# Fitting an antibody around an arginine

An arginine sits in a loop just past the end of a helix, with both chains of an antibody Fv gathered around it. It belongs to our target, a DNA binding HTH domain-containing protein from Nitrospinota, and the sequence here may be just one domain of that protein.

Target sequence: MRKYRPESKPGDQAIVVSKTDQVLDGDSGVLPDDELRRMEHHNLLKALQQTRWQVAGSGGAAELLGIKPTTLASRIKKMNIKKPS

Starting design: VH: DVQLQESGPSLVKPSQTLSLTCSVTGDSISSLNWSWIRKFPGNRLEYMGYVDVDGDAGYNPSLKSRISITRDTSKNQYYLDLNSVTTEDTATYYCANSGGEYWGQGTLVTVSA VL: DIVLTQSPATLSVTPGNSVSLSCRASQSVEKPLHWYQQKSHESPRLLIKFANRLVSGIPSRFSGSGSGTDFTLSINSVETEDFGMYFCQQADKYPMTFGGGTKLEIK

Structure prediction before any mutation:
Amino acid sequence: MRKYRPESKPGDQAIVVSKTDQVLDGDSGVLPDDELRRMEHHNLLKALQQTRWQVAGSGGAAELLGIKPTTLASRIKKMNIKKPS
Amino acid sequence: DVQLQESGPSLVKPSQTLSLTCSVTGDSISSLNWSWIRKFPGNRLEYMGYVDVDGDAGYNPSLKSRISITRDTSKNQYYLDLNSVTTEDTATYYCANSGGEYWGQGTLVTVSA
Amino acid sequence: DIVLTQSPATLSVTPGNSVSLSCRASQSVEKPLHWYQQKSHESPRLLIKFANRLVSGIPSRFSGSGSGTDFTLSINSVETEDFGMYFCQQADKYPMTFGGGTKLEIK
Repeated sequence: MRKYRPESKPGDQAIVVSKTDQVLDGDSGVLPDDELRRMEHHNLLKALQQTRWQVAGSGGAAELLGIKPTTLASRIKKMNIKKPS
Repeated sequence: DVQLQESGPSLVKPSQTLSLTCSVTGDSISSLNWSWIRKFPGNRLEYMGYVDVDGDAGYNPSLKSRISITRDTSKNQYYLDLNSVTTEDTATYYCANSGGEYWGQGTLVTVSA
Repeated sequence: DIVLTQSPATLSVTPGNSVSLSCRASQSVEKPLHWYQQKSHESPRLLIKFANRLVSGIPSRFSGSGSGTDFTLSINSVETEDFGMYFCQQADKYPMTFGGGTKLEIK
């Protein structure tokens, strides 16, 4: 039984987006997988935007995130993240 | 090791286009985002814009449509064009990677009649 | 635009003492807050990236801290080679901006 079983916003909703800090707390409860994927998507997008879409190399998003550039490239593809034109 | 060097005129007349070249050695310019920064008299720094790994550019709105940043990957160079300059564009111009780890030595450009 | 206000404008210090340089932002800045040193007749040198990450090759007496609108560059036991200008830069929001600088000089 979960206090956060969202009545109007299941984990696939933009609840995390519209209230980006609402999910961030010390709660150790288990989150639905789709909610974790939405949080990851948002975090990756933020890192890419903050590094002007440079994935690899010094000053890039992979460095900011603390992951390998090949890992980030794979996640971008998997999540279908597209650089705005 | 990565090295950058600015080249271009040191004196430009008002209303002309200021054109600078940054030559990069030690890495391909396709590997990183590359920026132009200028330092005005009085030590104020202004971020002018960048060209990214795909060759797309982003510009400081304060420079509006006066600025163009382009690159030529075959020469391993990227460029600044600043149109319709005035004496207020007198500054030391730097090229750098956008992460800020590598900088050229800077070139002073004076805009004077 | 995010305005970065650095204080003090000039800081006089005796070598061996420790100092803190302030960078205050007009809006919240997340991770992309960077610190540069610029000595006379030299290009800027990146010291700290992403608020608190020491750049390889920079002495460990330099450190960065802060979040949101208040950021600090600390120099523990200033050495004579540390005198010069110090700039903060935000790259979080468009357009990227620099602070006005703090001059660190010998007392």

Nothing here is measured in a lab: structures and binding effects alike are computational predictions. Numbering runs sequentially along each chain, with no antibody numbering scheme.

The arginine is target R52, in a loop that continues through Q54 and S58. Helices contribute target K46, Q50, E63 and L64, while target K83 lies in another loop. Each mutant is built from, and compared with, the best design so far, which we call the incumbent.

## 1. VH 99 and VL 96

How would you rate G to S at VH position 99, together with M to P at VL position 96? The glycine grazes target S58 and G59, and the methionine packs against target R52.

Most likely very harmful to predicted binding. No reliable complex emerges. Serine may crowd the target loop, or proline may distort CDR-L3, but the pair cannot be separated.

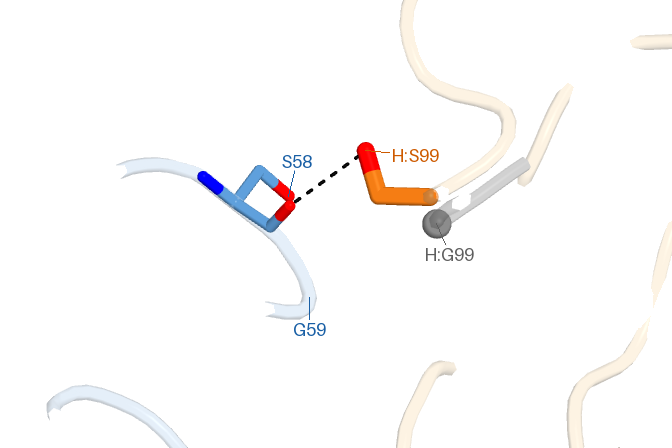
G to S at VH 99 beside target S58 and G59, with the old side chain gray, the new one orange and target residues blue. Each close-up shows one of several predicted models, with close polar atoms joined by dashes; the text counts only contacts that most of the models share.

## 2. VH 54 and VL 92

What would you anticipate from D to E at both VH position 54 and VL position 92? The first aspartate forms a salt bridge with target K83, and the second hydrogen-bonds to target Q50.

A steep predicted decline, with no trustworthy pose. Both charges are preserved, so the extra methylene may misplace one or both carboxylates.

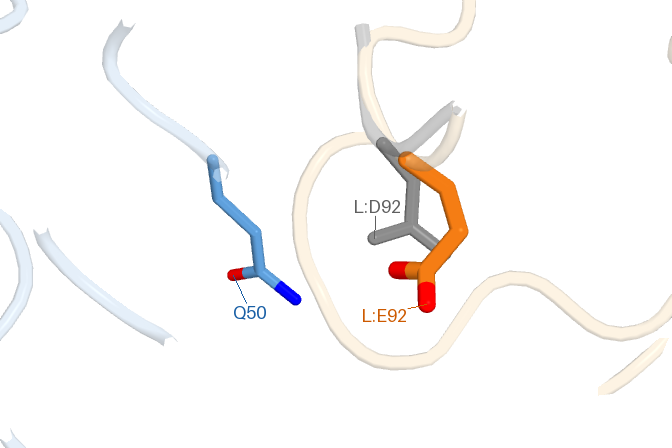
D to E at VL 92 near target Q50, with the mutant laid onto the earlier design's pose.

## 3. VH 99

Is G to K at VH position 99 predicted to strengthen binding? This is the CDR-H3 glycine that brushes target S58 and G59.

No, binding appears much weaker, and the complex has no clear geometry. Target E63 offers an opposite charge nearby, but a long side chain probably does not fit where the loops approach so closely.

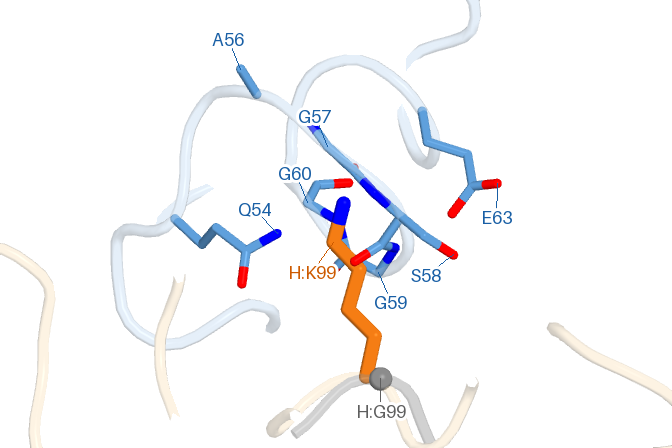
G to K at VH 99, laid onto the earlier design's pose, near target S58, G59 and E63.

## 4. VH 53 and VH 56

Is complex formation favoured or disfavoured by V to I at VH position 53 with D to E at VH position 56? In CDR-H2, the valine just reaches target Q54 and the aspartate pairs with target K83.

Strongly disfavoured in the prediction, which yields no dependable pose. Each mutation adds only one carbon, and the contacts do not reveal which is responsible.

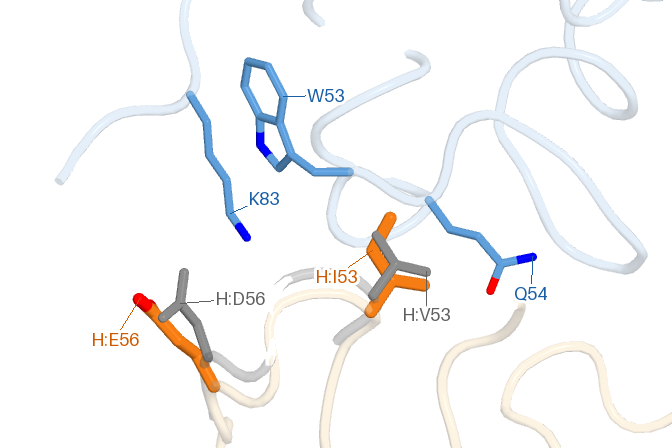
V to I at VH 53 and D to E at VH 56, with target W53, Q54 and K83.

## 5. VH 32

Does L to R at VH position 32 leave affinity intact? This CDR-H1 leucine rests against target Q54 and G57.

No, predicted affinity drops sharply, and no convincing complex forms. Arginine is costly to strip of water, and this stretch of the target has no acidic side chain to compensate.  That may be why it is a poor substitute.

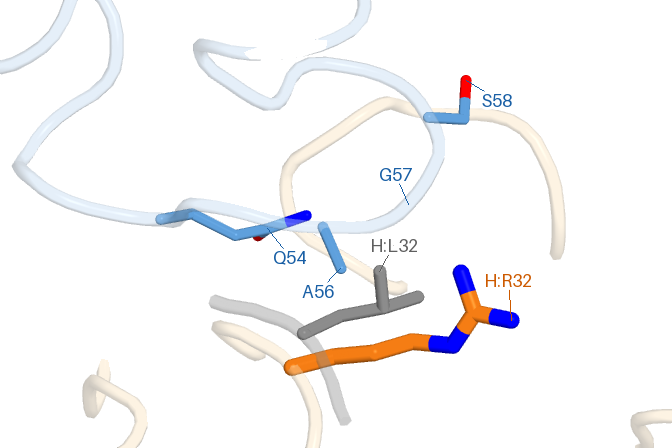
L to R at VH 32 beside target Q54 and G57.

## 6. VL 94

What is the effect of Y to L at VL position 94? The CDR-L3 tyrosine makes only glancing contact with target R52.

Positive, and by a wide predicted margin. The leucine packs against target R52, VL D92 gains a backbone hydrogen bond to it, and VL R53 settles against target L64, though VH N33 stops packing on target Q54. A smaller, flexible hydrophobe probably fits the arginine's flank better than a rigid ring. This mutant becomes the incumbent.

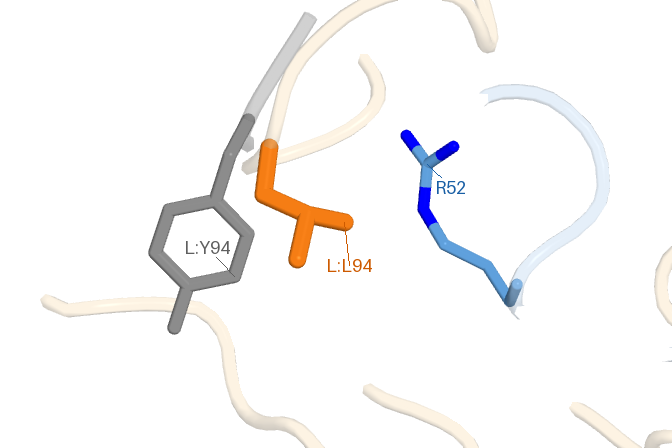
Y to L at VL 94 beside target R52.

## 7. VH 56

How does D to Y at VH position 56 rate as a modification? The aspartate forms a salt bridge with target K83.

Most likely neutral for predicted binding, so the incumbent stays. The tyrosine finds no lasting contact, while VH N33 packs on target Q54 again. The lost salt bridge may be spare because VH D52 and D54 still engage the same lysine.

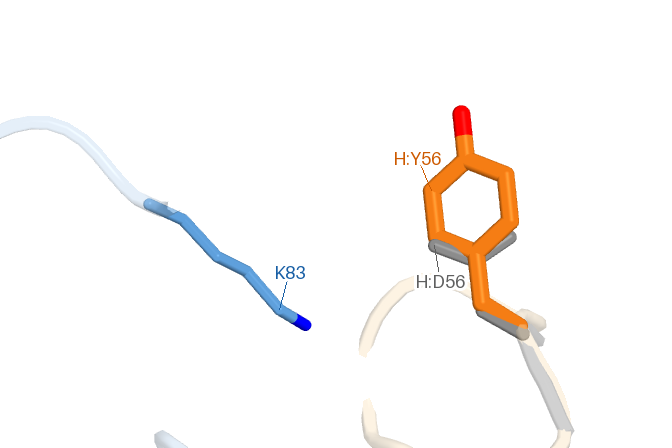
D to Y at VH 56 near target K83.

## 8. VH 33 and VL 49

What would you expect from N to L at VH position 33 plus K to T at VL position 49? The asparagine hydrogen-bonds to the backbone of target T51 and R52, and through its own backbone to target Q54. The framework lysine packs against target E63 and forms a salt bridge with it.

A large predicted decline, without a credible pose. Leucine's side chain cannot hydrogen-bond, and threonine is short and uncharged, so either loss could matter.

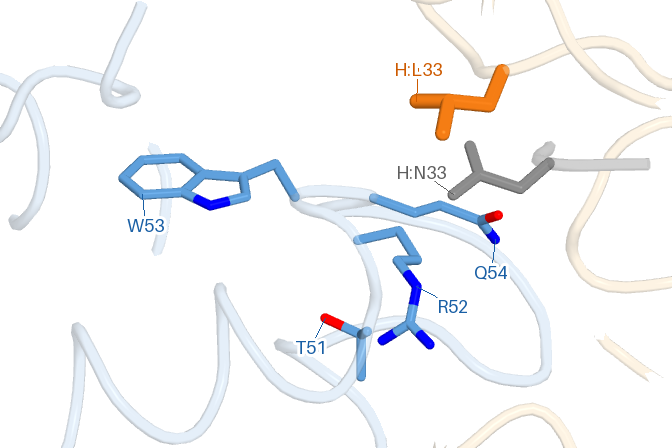
N to L at VH 33 beside target T51 through Q54.

## 9. VL 49 and VL 53

Should K to Y at VL position 49 and R to Y at VL position 53 give stronger binding? The lysine pairs with target E63. The CDR-L2 arginine hydrogen-bonds to the backbone of target E63 and L64 and leans on the latter.

No, predicted binding is far weaker, and the pose is unresolved. The acid and the backbone carbonyls at this helix end plausibly prefer positive partners, and the mutant removes both together.

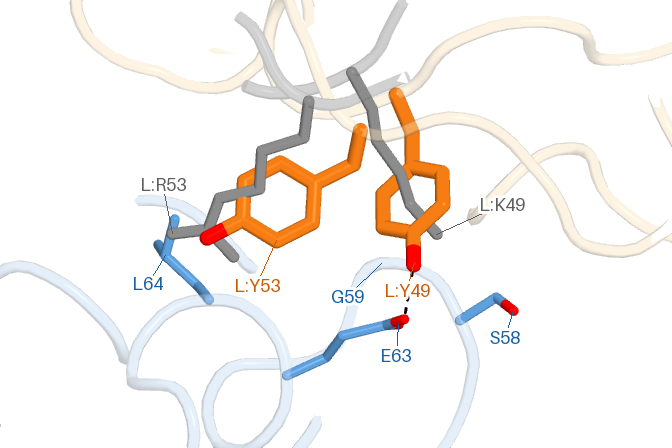
K to Y at VL 49 and R to Y at VL 53, with target S58, G59, E63 and L64.

## 10. VH 101 and VL 94

Do E to R at VH position 101 and L to G at VL position 94 favour or disfavour the complex? The glutamate packs against and hydrogen-bonds to target S58, close to the like charge of target E63. The leucine flanks target R52.

They heavily disfavour it, by prediction. Both new residues merely graze those partners, and VL D92 loses its backbone bond to target R52. VH N97 gains a bond to the backbone of target S58, and VH N33 packs on target Q54. These gains and the relief of charge repulsion apparently cannot offset the combined losses.

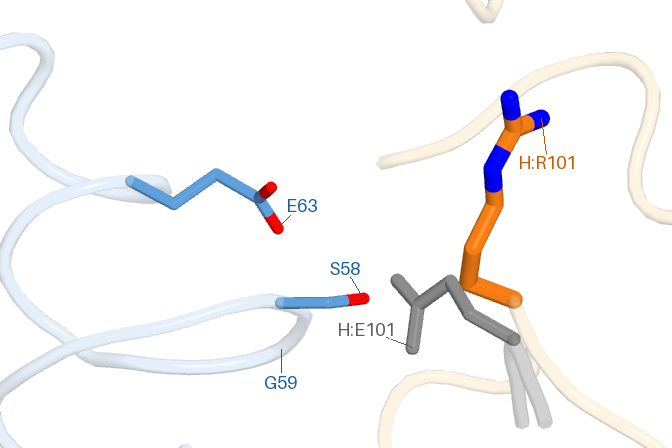
E to R at VH 101 near target S58, G59 and E63.

## 11. VH 99 and VL 32

Is affinity preserved with G to D at VH position 99 and P to G at VL position 32? The glycine skims target G59, and the CDR-L1 proline packs against target Q50.

No, computed affinity falls a long way. The aspartate hydrogen-bonds to target S58 and the backbone of G59, but sits near the like charge of target E63. The new glycine hardly reaches target Q50. VL D92 gains a salt bridge to target K46, while VH E101, VL E30 and VL K31 each lose contact. Repulsion, crowding or a looser CDR-L1 could all contribute.

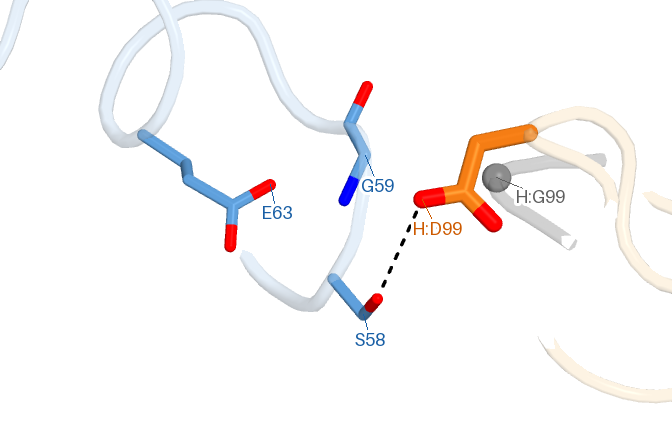
G to D at VH 99 with target S58, G59 and E63.

## 12. VH 32 and VL 92

What do L to F at VH position 32 and D to I at VL position 92 do to binding? The leucine lies against target Q54 and G57. The aspartate hydrogen-bonds to target Q50 and, through its backbone, to target R52.

Negative, with a large predicted effect. Phenylalanine keeps the leucine's contacts, and isoleucine keeps the backbone bond but only packs on target Q50. VL K49 gains a bond to target S58, yet VL K31, F50 and L94 all lose packing. The missing polar bond or the added bulk may unsettle VL.

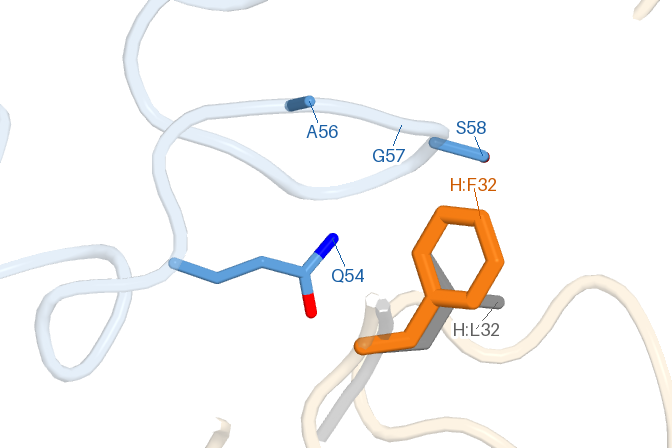
L to F at VH 32 beside target Q54 and G57.

## 13. VH 58

How would you judge G to K at VH position 58? This CDR-H2 glycine has no persistent contact with the target.

Most likely harmful: predicted binding is plainly weaker. The lysine makes no lasting contact either, and VL F50 stops packing on target E63. The contacts offer no clear explanation.

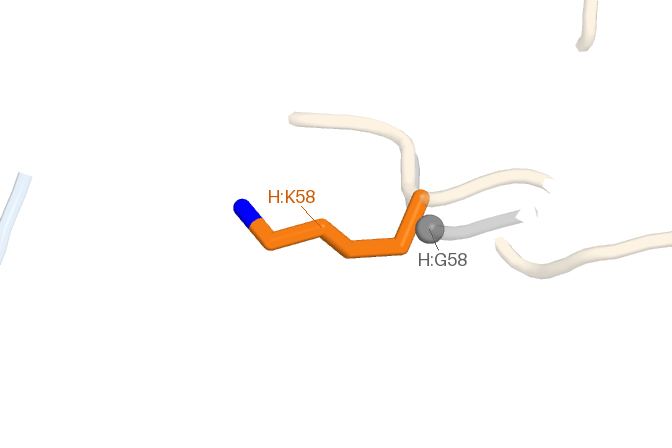
G to K at VH 58, with no target residue close enough to draw.

## 14. VH 33

If you tried N to T at VH position 33, what would you anticipate? The asparagine bonds to the backbone of target T51 and R52, while its own backbone bonds to target Q54.

A major predicted decline. Only the bond to target Q54 survives, and VL D92 also loses its backbone bond to target R52. Threonine is polar, but it probably lacks the reach and geometry of the amide.

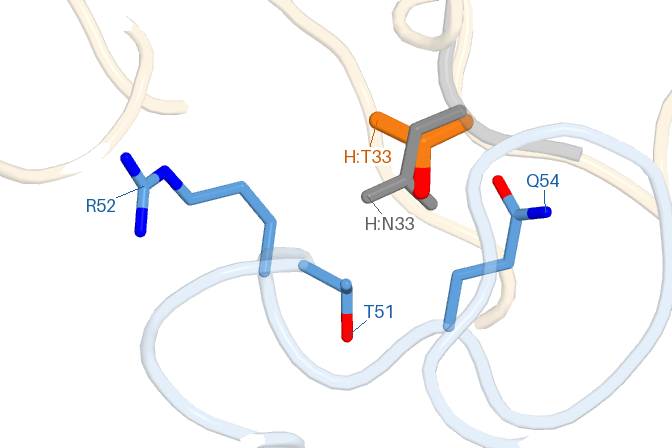
N to T at VH 33 with target T51, R52 and Q54.

## 15. VH 32 and VH 53

Are L to I at VH position 32 and V to T at VH position 53 predicted to tighten binding? The leucine packs against target Q54 and G57, and the valine lightly touches target W53 and Q54.

Yes, binding appears stronger, and this mutant becomes the incumbent. Isoleucine packs only on target Q54, and threonine just brushes target W53, so the contacts do not explain the gain. Threonine's hydroxyl may suit a partly exposed position while keeping valine's shape.

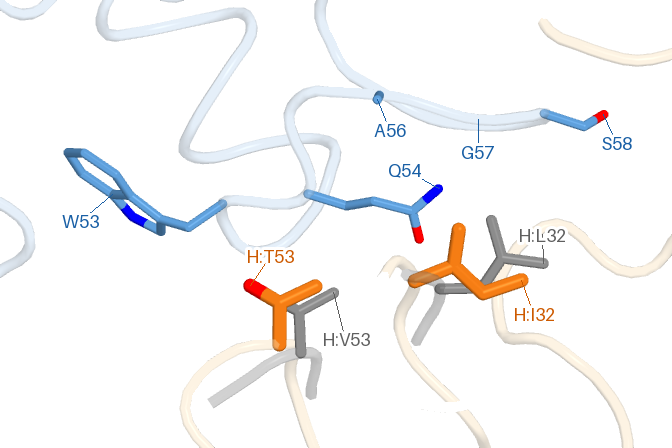
L to I at VH 32 and V to T at VH 53, near target W53, Q54 and G57.

## 16. VH 32

Is the complex favoured or disfavoured by I to L at VH position 32? The isoleucine packs against target Q54.

Neither: predicted binding is about the same, and the incumbent stays. Leucine restores packing on target G57, and VH N33 regains its bond to the backbone of target T51. Since either isomer serves, the previous gain probably owes more to VH T53.

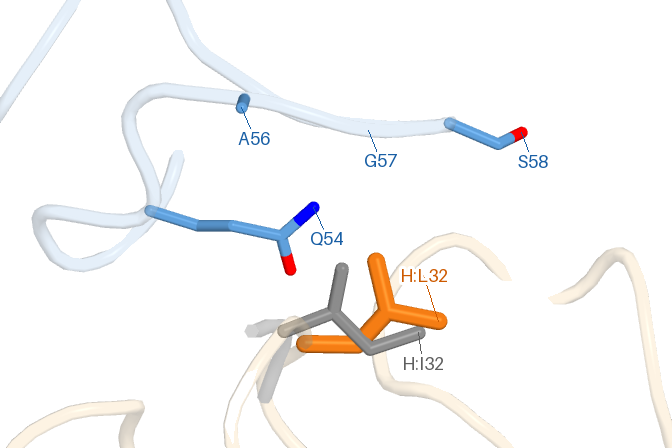
I to L at VH 32 beside target Q54 and G57.

## 17. VH 33

Does affinity hold with N to P at VH position 33? The asparagine bonds to the backbone of target R52, packs on target Q54 and bonds to it through its own backbone.

No, predicted affinity plunges, and no reliable pose remains. Proline has neither a side-chain amide nor a backbone NH. Like leucine and threonine, it probably cannot reproduce asparagine's grip on the loop.

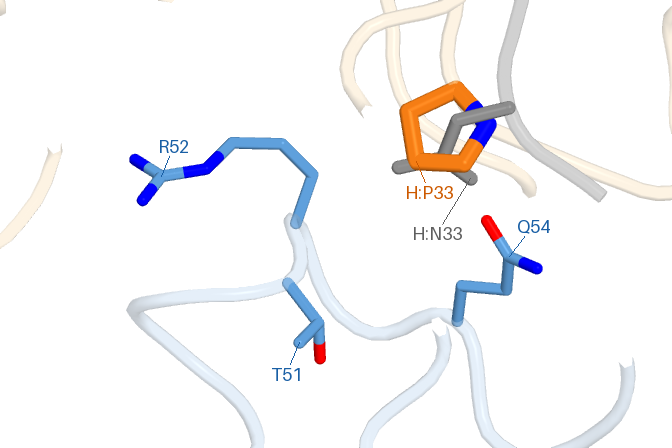
N to P at VH 33 with target T51, R52 and Q54.

## 18. VH 50

What is the verdict on Y to D at VH position 50? This CDR-H2 tyrosine packs against target R52.

Negative, and strongly so in the prediction. The aspartate still packs against the arginine and adds a salt bridge, but the pose shifts and VL A91 loses its backbone bond to target R52. The broad ring likely positions the arginine in a way a small acid cannot.

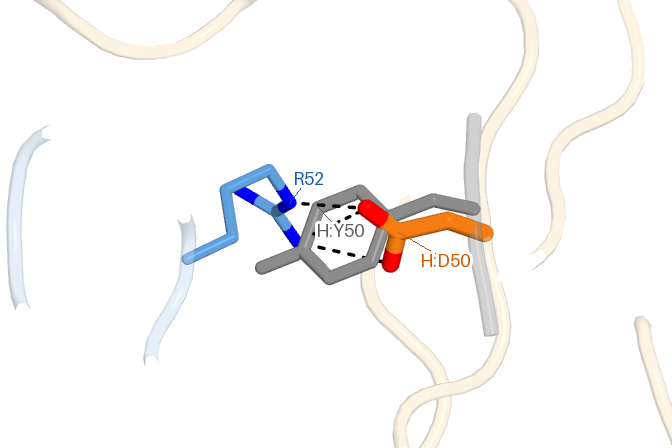
Y to D at VH 50 beside target R52.

## What this target wants

The best design is mutant 15, carrying Y to L at VL position 94, L to I at VH position 32 and V to T at VH position 53. It is predicted to bind far better than the start, with a confidently modelled interface.

Final design: VH: DVQLQESGPSLVKPSQTLSLTCSVTGDSISSINWSWIRKFPGNRLEYMGYVDTDGDAGYNPSLKSRISITRDTSKNQYYLDLNSVTTEDTATYYCANSGGEYWGQGTLVTVSA VL: DIVLTQSPATLSVTPGNSVSLSCRASQSVEKPLHWYQQKSHESPRLLIKFANRLVSGIPSRFSGSGSGTDFTLSINSVETEDFGMYFCQQADKLPMTFGGGTKLEIK

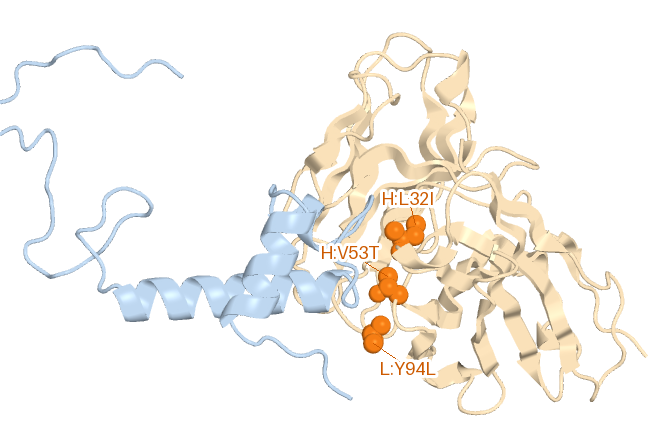
The whole final complex, with the target pale blue, the binder pale orange and side chains that differ from the start as orange spheres.

The predictions favour a close fit around target R52: an aromatic ring at VH 50, leucine at VL 94 beside VL M96, and backbone hydrogen bonds from VL A91 and D92. Along the same loop, they favour asparagine at VH 33, leucine or isoleucine at VH 32, and glycine at VH 99. Threonine appears preferable at VH 53.

The favoured designs also keep VL K49 and R53 facing target E63 and L64, VH E101 at target S58, and VL E30, P32 and D92 around target Q50, though these positions are changed only in pairs or not at all. CDR-H2 aspartates meet target K83, with the one at VH 56 apparently dispensable.

The predictions argue against replacing VH N33, against arginine at VH 32, and against lysine at VH 58 or 99. They also discourage trading shape for charge, since even a new salt bridge to target R52 does not make up for losing the tyrosine beside it.